Designing a nanobody against a Peptococcus RelE/ParE toxin

An arginine on one of the target's strands stands out at this site, meeting both the backbone and the aromatic side chains of the starting binder's CDR3 loop. The target is a RelE/ParE family toxin from a type II toxin-antitoxin system of Peptococcus, and the binder is a 116-residue nanobody. Every structure, gain, loss and unchanged result here is computed rather than measured.

Target sequence: METVLLDDNRQLAQFLKQQRVSQEVFLQRALVRYRDVVRLHPEKIKTVPGAKHKGAMIFEFKLPFEAYRSFRVAFVRQDRQLRIIFASHEIKKKEFTKALKKTALVD

Starting nanobody: QVQLVESGGGLVRTGGSLRLSCAASGSSVILLVVKWYRQAPGLQREWIATILTDGETKYASSVEGRFTGSRENEETVYLYLNNLEPEDTAVYYCEVWLFEDFRRYWGQGTQVTVSS

Predicted structure:
Amino acid sequence: METVLLDDNRQLAQFLKQQRVSQEVFLQRALVRYRDVVRLHPEKIKTVPGAKHKGAMIFEFKLPFEAYRSFRVAFVRQDRQLRIIFASHEIKKKEFTKALKKTALVD
Amino acid sequence: QVQLVESGGGLVRTGGSLRLSCAASGSSVILLVVKWYRQAPGLQREWIATILTDGETKYASSVEGRFTGSRENEETVYLYLNNLEPEDTAVYYCEVWLFEDFRRYWGQGTQVTVSS
Repeated sequence: METVLLDDNRQLAQFLKQQRVSQEVFLQRALVRYRDVVRLHPEKIKTVPGAKHKGAMIFEFKLPFEAYRSFRVAFVRQDRQLRIIFASHEIKKKEFTKALKKTALVD
Repeated sequence: QVQLVESGGGLVRTGGSLRLSCAASGSSVILLVVKWYRQAPGLQREWIATILTDGETKYASSVEGRFTGSRENEETVYLYLNNLEPEDTAVYYCEVWLFEDFRRYWGQGTQVTVSS
């Protein structure tokens, strides 16, 4: 199974600070959700069409986080390492994709 | 270039056994969830088995106890068909999600024919 890491970038760090979520908690919950989705429902992982991060294909999935909030998470993958590069409280895919494409994270 | 290939079909008498396989052709390709379906002439495609990434399996009631799915490795999955009956005659398909892109692929199918 893949190792999961948070990318070291300002966008993600600022998001987690604004949501008052520690990096450790966010990563652990993202890992649990990712493993569950890959095991049972891999169709819930989607590509971000027309977008790459440093040449890598960007994937995304919805992360239920707490009873009252959910996030959408974008990641890239190399070998067996998953690197989360972006997250947003915008759970609608089209709006999430639009937000991600406005960042310097997209080539 | 990824191609999904089912194999192992053929003609067998009632009570016989076959081993079907589902694998990618020509490269090292990691398979995520694998589902087996079959389609008899004139009928809709029927789900029969699911093999999860950890090797856990689930079966339709029509085949449970007779069919066994197993994951040989990350690249190959088998479906063992035992105690075959004429009603098991169908084209058998694997539906696979690939690790590389999380997309769904189908094989071309392998014919299983069970004679009385």

Numbering is sequential along each chain and follows no antibody scheme. That arginine, target Arg77, joins Tyr34, Ile45, Phe59 and Phe75 in a pocket around binder Phe102. Nearby, a helical stretch of the target from Val38 to Glu43 meets all three CDR loops, and target Arg80 forms a salt bridge with the binder's framework Glu74. Each variant is made from, and compared with, the best design so far, called the baseline.

1. What happens when W97R puts arginine in place of a CDR3 tryptophan? Prediction: a loss. Binder Trp97 rests against target Pro42 and Glu43, and Arg97 reaches the same residues without forming a salt bridge to the glutamate. A flat aromatic face probably covers the proline better than a flexible, charged chain does.

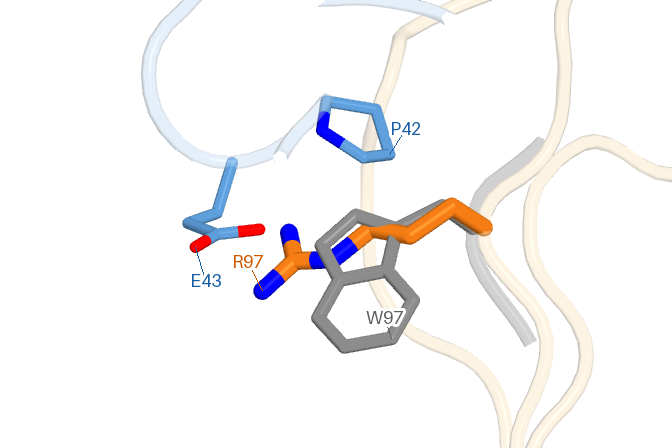
W97R beside target Pro42 and Glu43, with the old side chain in gray, the new one in orange and target residues in blue. In every panel, a dashed line is a polar contact in that particular model; the text counts only contacts that most of the models share.

2. How does the binder respond to F102V, also in CDR3? Prediction: the loss is large. Binder Phe102 sits among target Tyr34, Ile45, Phe59, Phe75 and Arg77, whereas the valine variant cannot be placed reliably on the target. Valine is hydrophobic too, but is likely too short to fill this pocket.

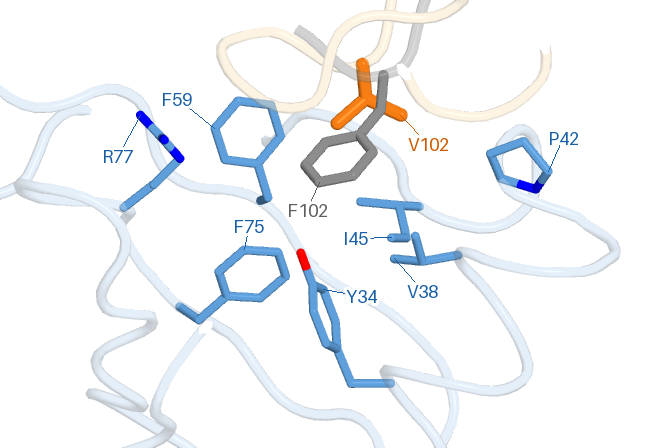
F102V with target Tyr34, Ile45, Phe59, Phe75 and Arg77.

3. What about F99L, which exchanges another CDR3 ring for leucine? Prediction: essentially no change, so Phe99 stays. Either binder residue lies against target Glu2 and Arg77 and hydrogen bonds to Arg77 through its backbone. In this setting, leucine seems to supply enough bulk to stand in for the ring.

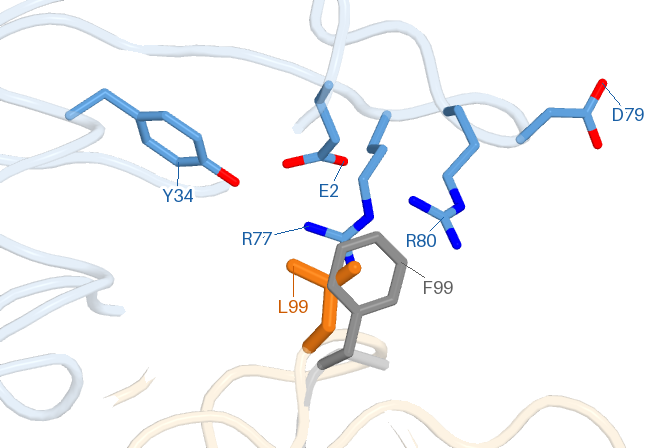
F99L near target Glu2, Arg77 and Arg80.

4. Does I30D, which adds a negative charge to CDR1, make a difference? Prediction: about level with the baseline, which keeps Ile30. That binder residue only grazes target Arg80, and so does Asp30. Opposite charges can attract, but no salt bridge appears here.

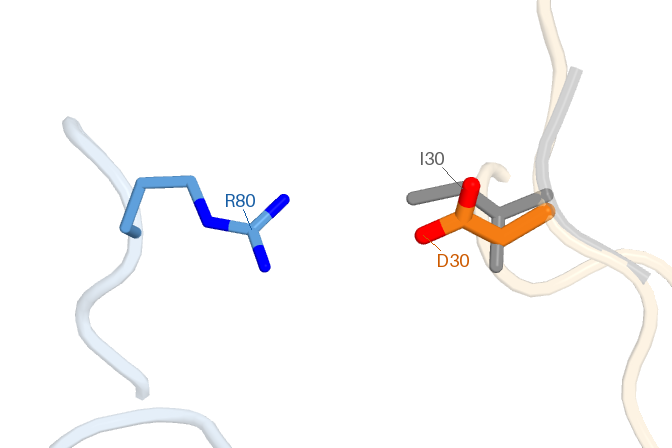
I30D next to target Arg80.

5. What comes of pairing L32Y in CDR1 with R103F in CDR3? Prediction: a large loss. Binder Leu32 touches target Val38; Tyr32 keeps that contact, reaches target Pro42 and hydrogen bonds to target Glu2. Binder Arg103 has no lasting partner on the target, while Phe103 meets target Thr47. These added contacts do not explain the loss, and neither edit can be blamed alone.

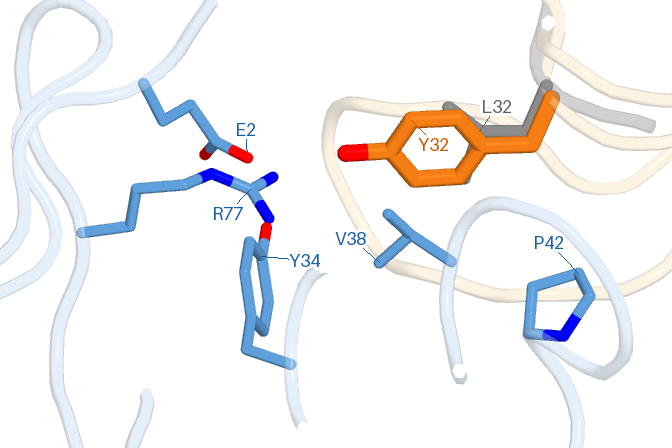
L32Y with target Glu2, Val38 and Pro42.

6. How does E100D, shortening a CDR3 acid by one carbon, fare? Prediction: it brings a loss. Binder Glu100 and Asp100 both hydrogen bond to target Arg77 through the backbone. The neighboring binder Phe99, however, loses its own backbone bond to Arg77 and picks up contact with target Leu82. The shorter side chain may shift how the loop sits.

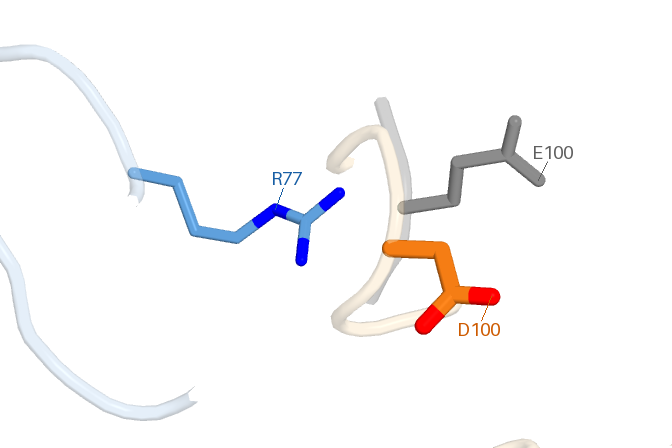
E100D beside target Arg77.

7. What if CDR2 takes both L52D and D54F? Prediction: a gain, and this variant becomes the baseline. Binder Leu52 leans on target Leu40; Asp52 keeps that contact and takes over the salt bridge to target Arg39 from binder Asp54. The new Phe54 spreads across target Arg35, Val38 and Arg39, where the valine and the arginines' hydrocarbon stems plausibly suit a ring. Binder Thr53 gains a backbone-to-backbone hydrogen bond with Arg39, and binder Phe99 reaches target Leu82. In exchange, binder Leu32 leaves Val38, binder Glu56 loses its salt bridge to Arg39, and Phe99 loses its backbone bond to target Arg77. The credit belongs to the edits as a pair.

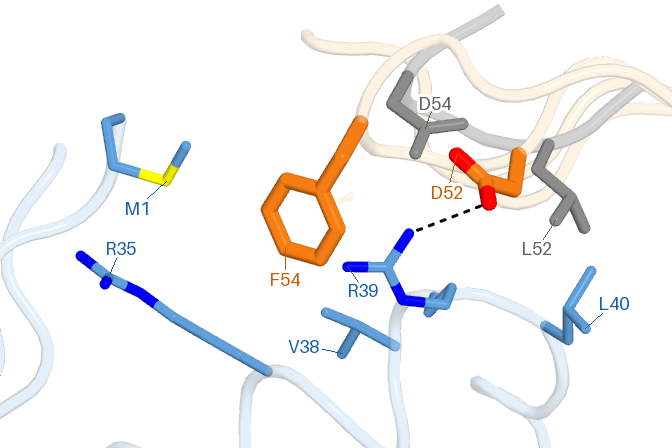
L52D and D54F with target Arg35, Val38, Arg39 and Leu40.

8. What does reversing a CDR3 charge with E100K do? Prediction: no appreciable change, and Glu100 remains. In this baseline binder Glu100 only brushes target Phe59 and Arg77, as does Lys100. Charge seems to matter little here, so the earlier loss with aspartate may reflect its shortness or its backbone preferences.

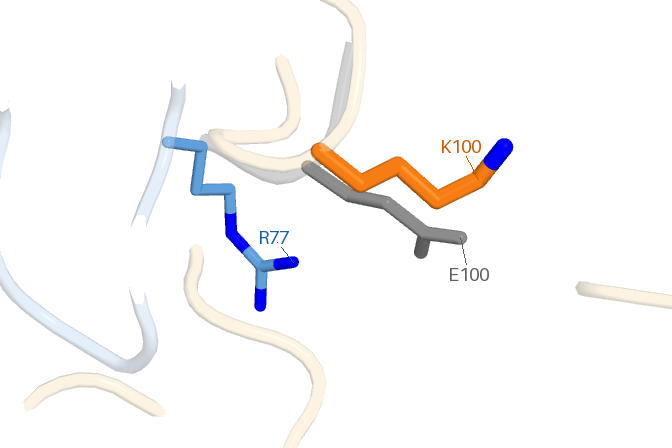
E100K alongside target Arg77.

9. Where does combining F54D in CDR2 with F99L in CDR3 lead? Prediction: to a large loss. The nanobody sits differently on the target. Binder position 54 leaves target Arg35, Val38 and Arg39 for a salt bridge with Lys46, while binder position 99 moves from target Glu2, Arg77, Arg80 and Leu82 to Val38 and Pro42. Since F99L alone is neutral in the starting design, F54D is the likelier cause, though this variant cannot separate them.

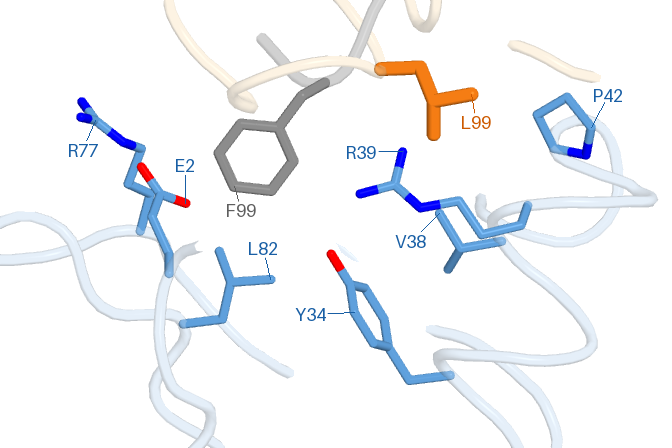
F99L with target Glu2, Val38, Pro42, Arg77 and Leu82.

10. Does it matter if D101S swaps a CDR3 acid for serine? Prediction: a loss results. Binder Asp101 and Ser101 each make only glancing contact with target Phe59, so the interface offers no explanation. The aspartate might help hold the loop's shape.

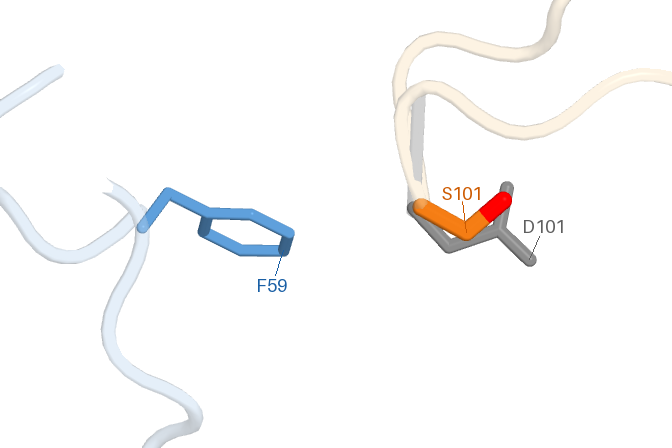
D101S near target Phe59.

11. How does a larger CDR3 ring, introduced by F102W, compare? Prediction: a large loss. Binder Phe102 nestles against target Tyr34, Ile45, Phe59 and Phe75, but with tryptophan no trustworthy arrangement of the complex emerges. Taken with the valine result, this suggests a pocket that needs filling yet has too little room for a fused double ring.

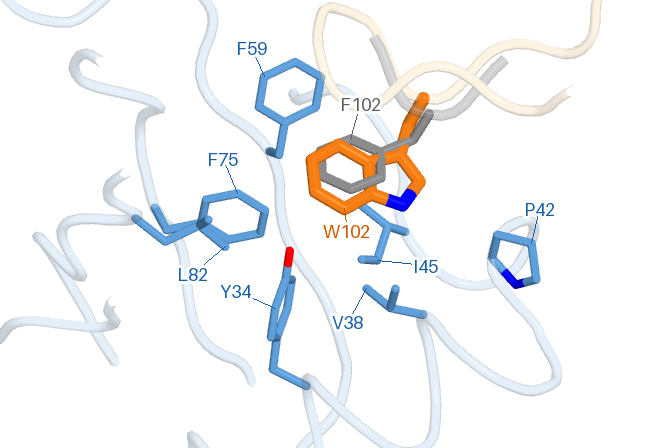
F102W amid target Tyr34, Ile45, Phe59 and Phe75.

12. What follows from S28W in CDR1 together with F102L in CDR3? Prediction: the pair produces a large loss. Binder Ser28 has no consistent contact with the target, while Phe102 occupies the pocket. The variant's position is too uncertain for new contacts to be read. Losing the ring is a plausible cause, given F102V, but Trp28 could contribute.

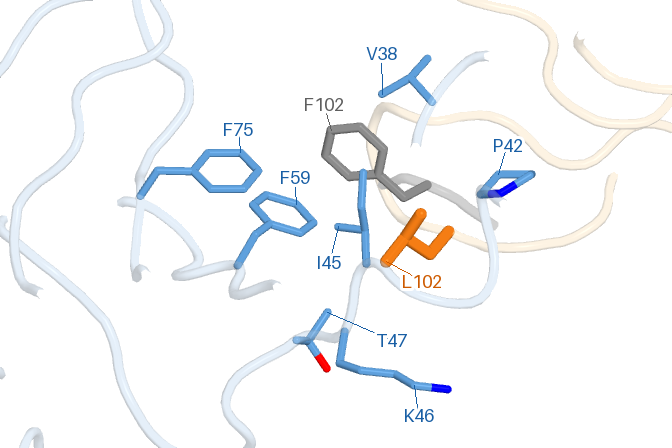
F102L with target Ile45, Phe59 and Phe75.

13. What does F54D do in CDR2 on its own? Prediction: a large loss. Binder Phe54 covers target Arg35, Val38 and Arg39, whereas Asp54 touches only Arg39. Binder Val33 gains contact with Arg39, but binder Leu32 parts from target Pro42, binder Asp52 parts from target Leu40, and binder Thr53 loses its hydrogen bond to the Val38 backbone. This isolates Phe54 as important when Asp52 is present, perhaps because the ring seats CDR2 against the helix.

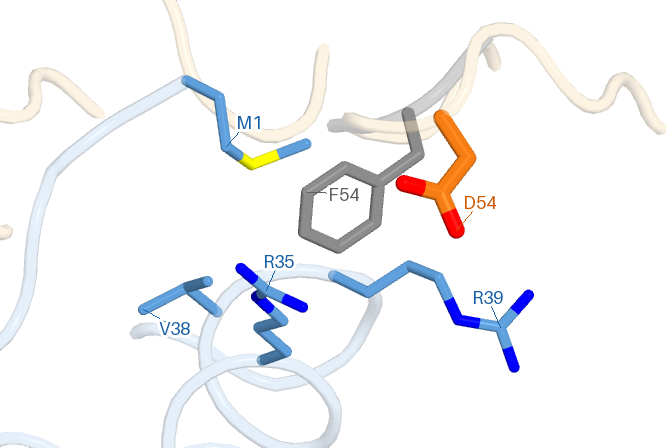
F54D beside target Arg35, Val38 and Arg39.

14. How does W97F, a smaller aromatic in CDR3, turn out? Prediction: a gain, so Phe97 joins the baseline. Binder Trp97 at this stage contacts only target Pro42, while Phe97 lies against both Pro42 and Glu43. With arginine giving a predicted loss here, the surface appears to prefer a ring, and the compact one may fit more snugly.

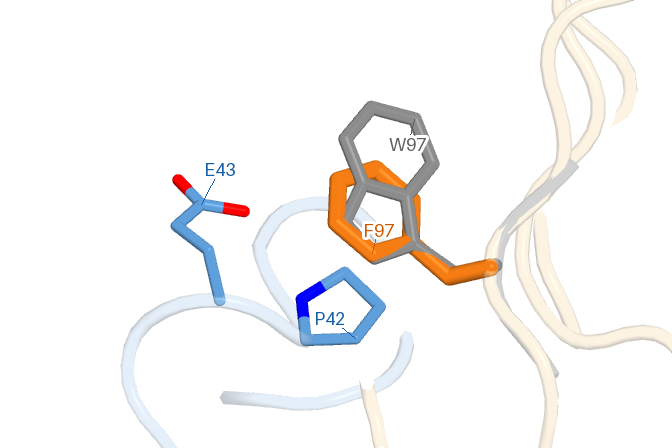
W97F next to target Pro42 and Glu43.

15. What is the effect of S28G in CDR1 plus F102Y in CDR3? Prediction: a gain, and both edits carry forward. Binder position 28 makes no persistent contact as either serine or glycine. Binder Tyr102 keeps the phenylalanine's contacts with target Tyr34, Val38, Ile45, Phe59 and Phe75, adds Pro42 and Arg77, and hydrogen bonds to Tyr34 and Arg77. Binder Thr53 gains a hydrogen bond to the backbone of target Arg39, and binder Phe99 recovers its backbone bond to Arg77 while leaving target Leu82. Tyrosine plausibly preserves the ring's fit while its hydroxyl engages the pocket's polar groups, although Gly28 may share the credit.

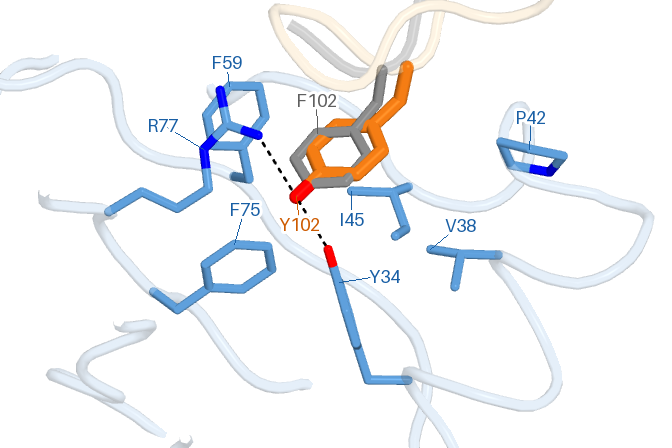
F102Y among target Tyr34, Ile45, Phe59, Phe75 and Arg77.

16. What happens when F99Y adds a hydroxyl elsewhere in CDR3? Prediction: little changes, and the baseline keeps Phe99. Binder Tyr99 retains the contacts with target Glu2, Arg77 and Arg80 and the backbone bond to Arg77. It adds hydrogen bonds to Glu2 and to the backbone of target Asp79. These may only repay the cost of taking polar groups away from water.

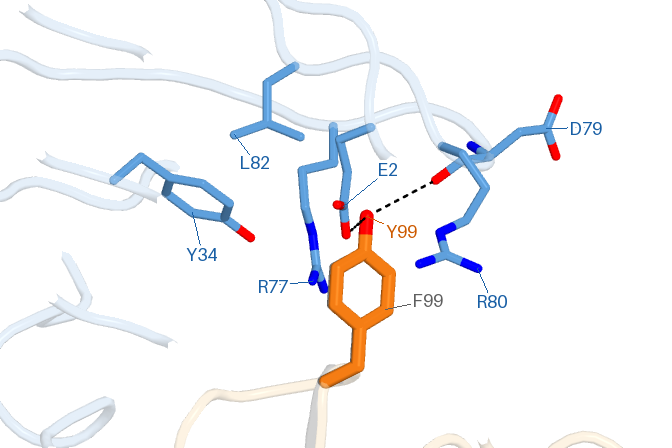
F99Y with target Glu2, Arg77, Asp79 and Arg80.

17. How do I30T in CDR1 and Y102L in CDR3 fare together? Prediction: the outcome is a large loss. Binder Ile30 merely skims target Arg80, while Tyr102 fills the pocket and hydrogen bonds to target Tyr34 and Arg77. The variant has no dependable placement on the target. Leucine lacks both ring and hydroxyl, and I30D is neutral earlier, so Y102L is the likelier cause, though it is not tested alone.

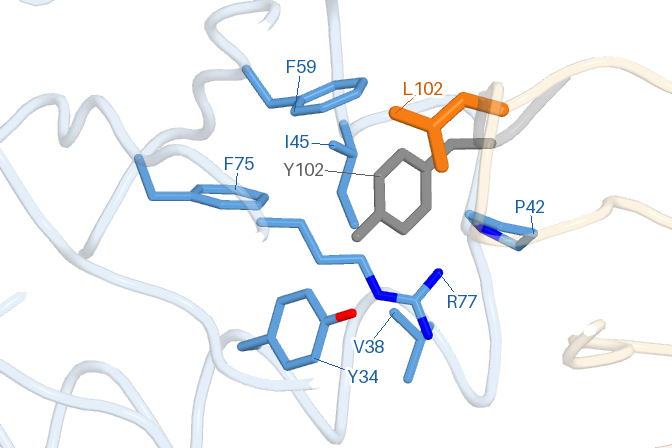
Y102L with target Tyr34, Ile45, Phe59, Phe75 and Arg77.

The best design overall is variant 15, which carries S28G, L52D, D54F, W97F and F102Y. It shows a large predicted gain over the start, and its interface is modelled with confidence.

Final nanobody: QVQLVESGGGLVRTGGSLRLSCAASGSGVILLVVKWYRQAPGLQREWIATIDTFGETKYASSVEGRFTGSRENEETVYLYLNNLEPEDTAVYYCEVFLFEDYRRYWGQGTQVTVSS

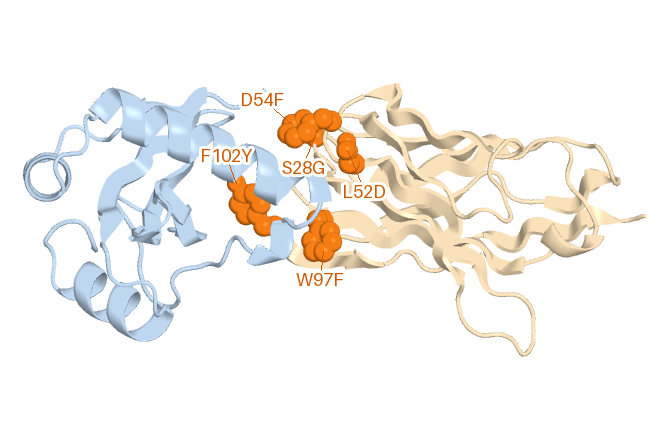
The whole final complex, with the target in pale blue, the binder in pale orange and the side chains that differ from the start as orange spheres.

Against this target, the predictions favor a single aromatic ring at each of binder positions 102, 54 and 97. Position 102 fills the pocket formed by target Tyr34, Ile45, Phe59 and Phe75, and the best design's tyrosine also hydrogen bonds to Tyr34 and Arg77. Phenylalanine is favored at position 54, across target Arg35, Val38 and Arg39, and at position 97, against target Pro42 and Glu43.

Around these rings, the favored design has salt bridges from binder Asp52 to target Arg39 and from binder Glu74 to target Arg80, though neither is tested alone. Binder Thr53 hydrogen bonds to the backbone of the target helix, binder Leu32 and Val33 rest on target Pro42, and the binder backbone at positions 99 and 100 holds target Arg77. Position 99 accepts leucine or tyrosine as single edits, with no predicted gain.

The predictions argue against valine, tryptophan and probably leucine at binder position 102, aspartate at 54 or 100, arginine at 97, serine at 101, and the pairing of L32Y with R103F. Extra contacts do not always bring a predicted gain; what the predictions favor most is a ring sized to the surface it covers.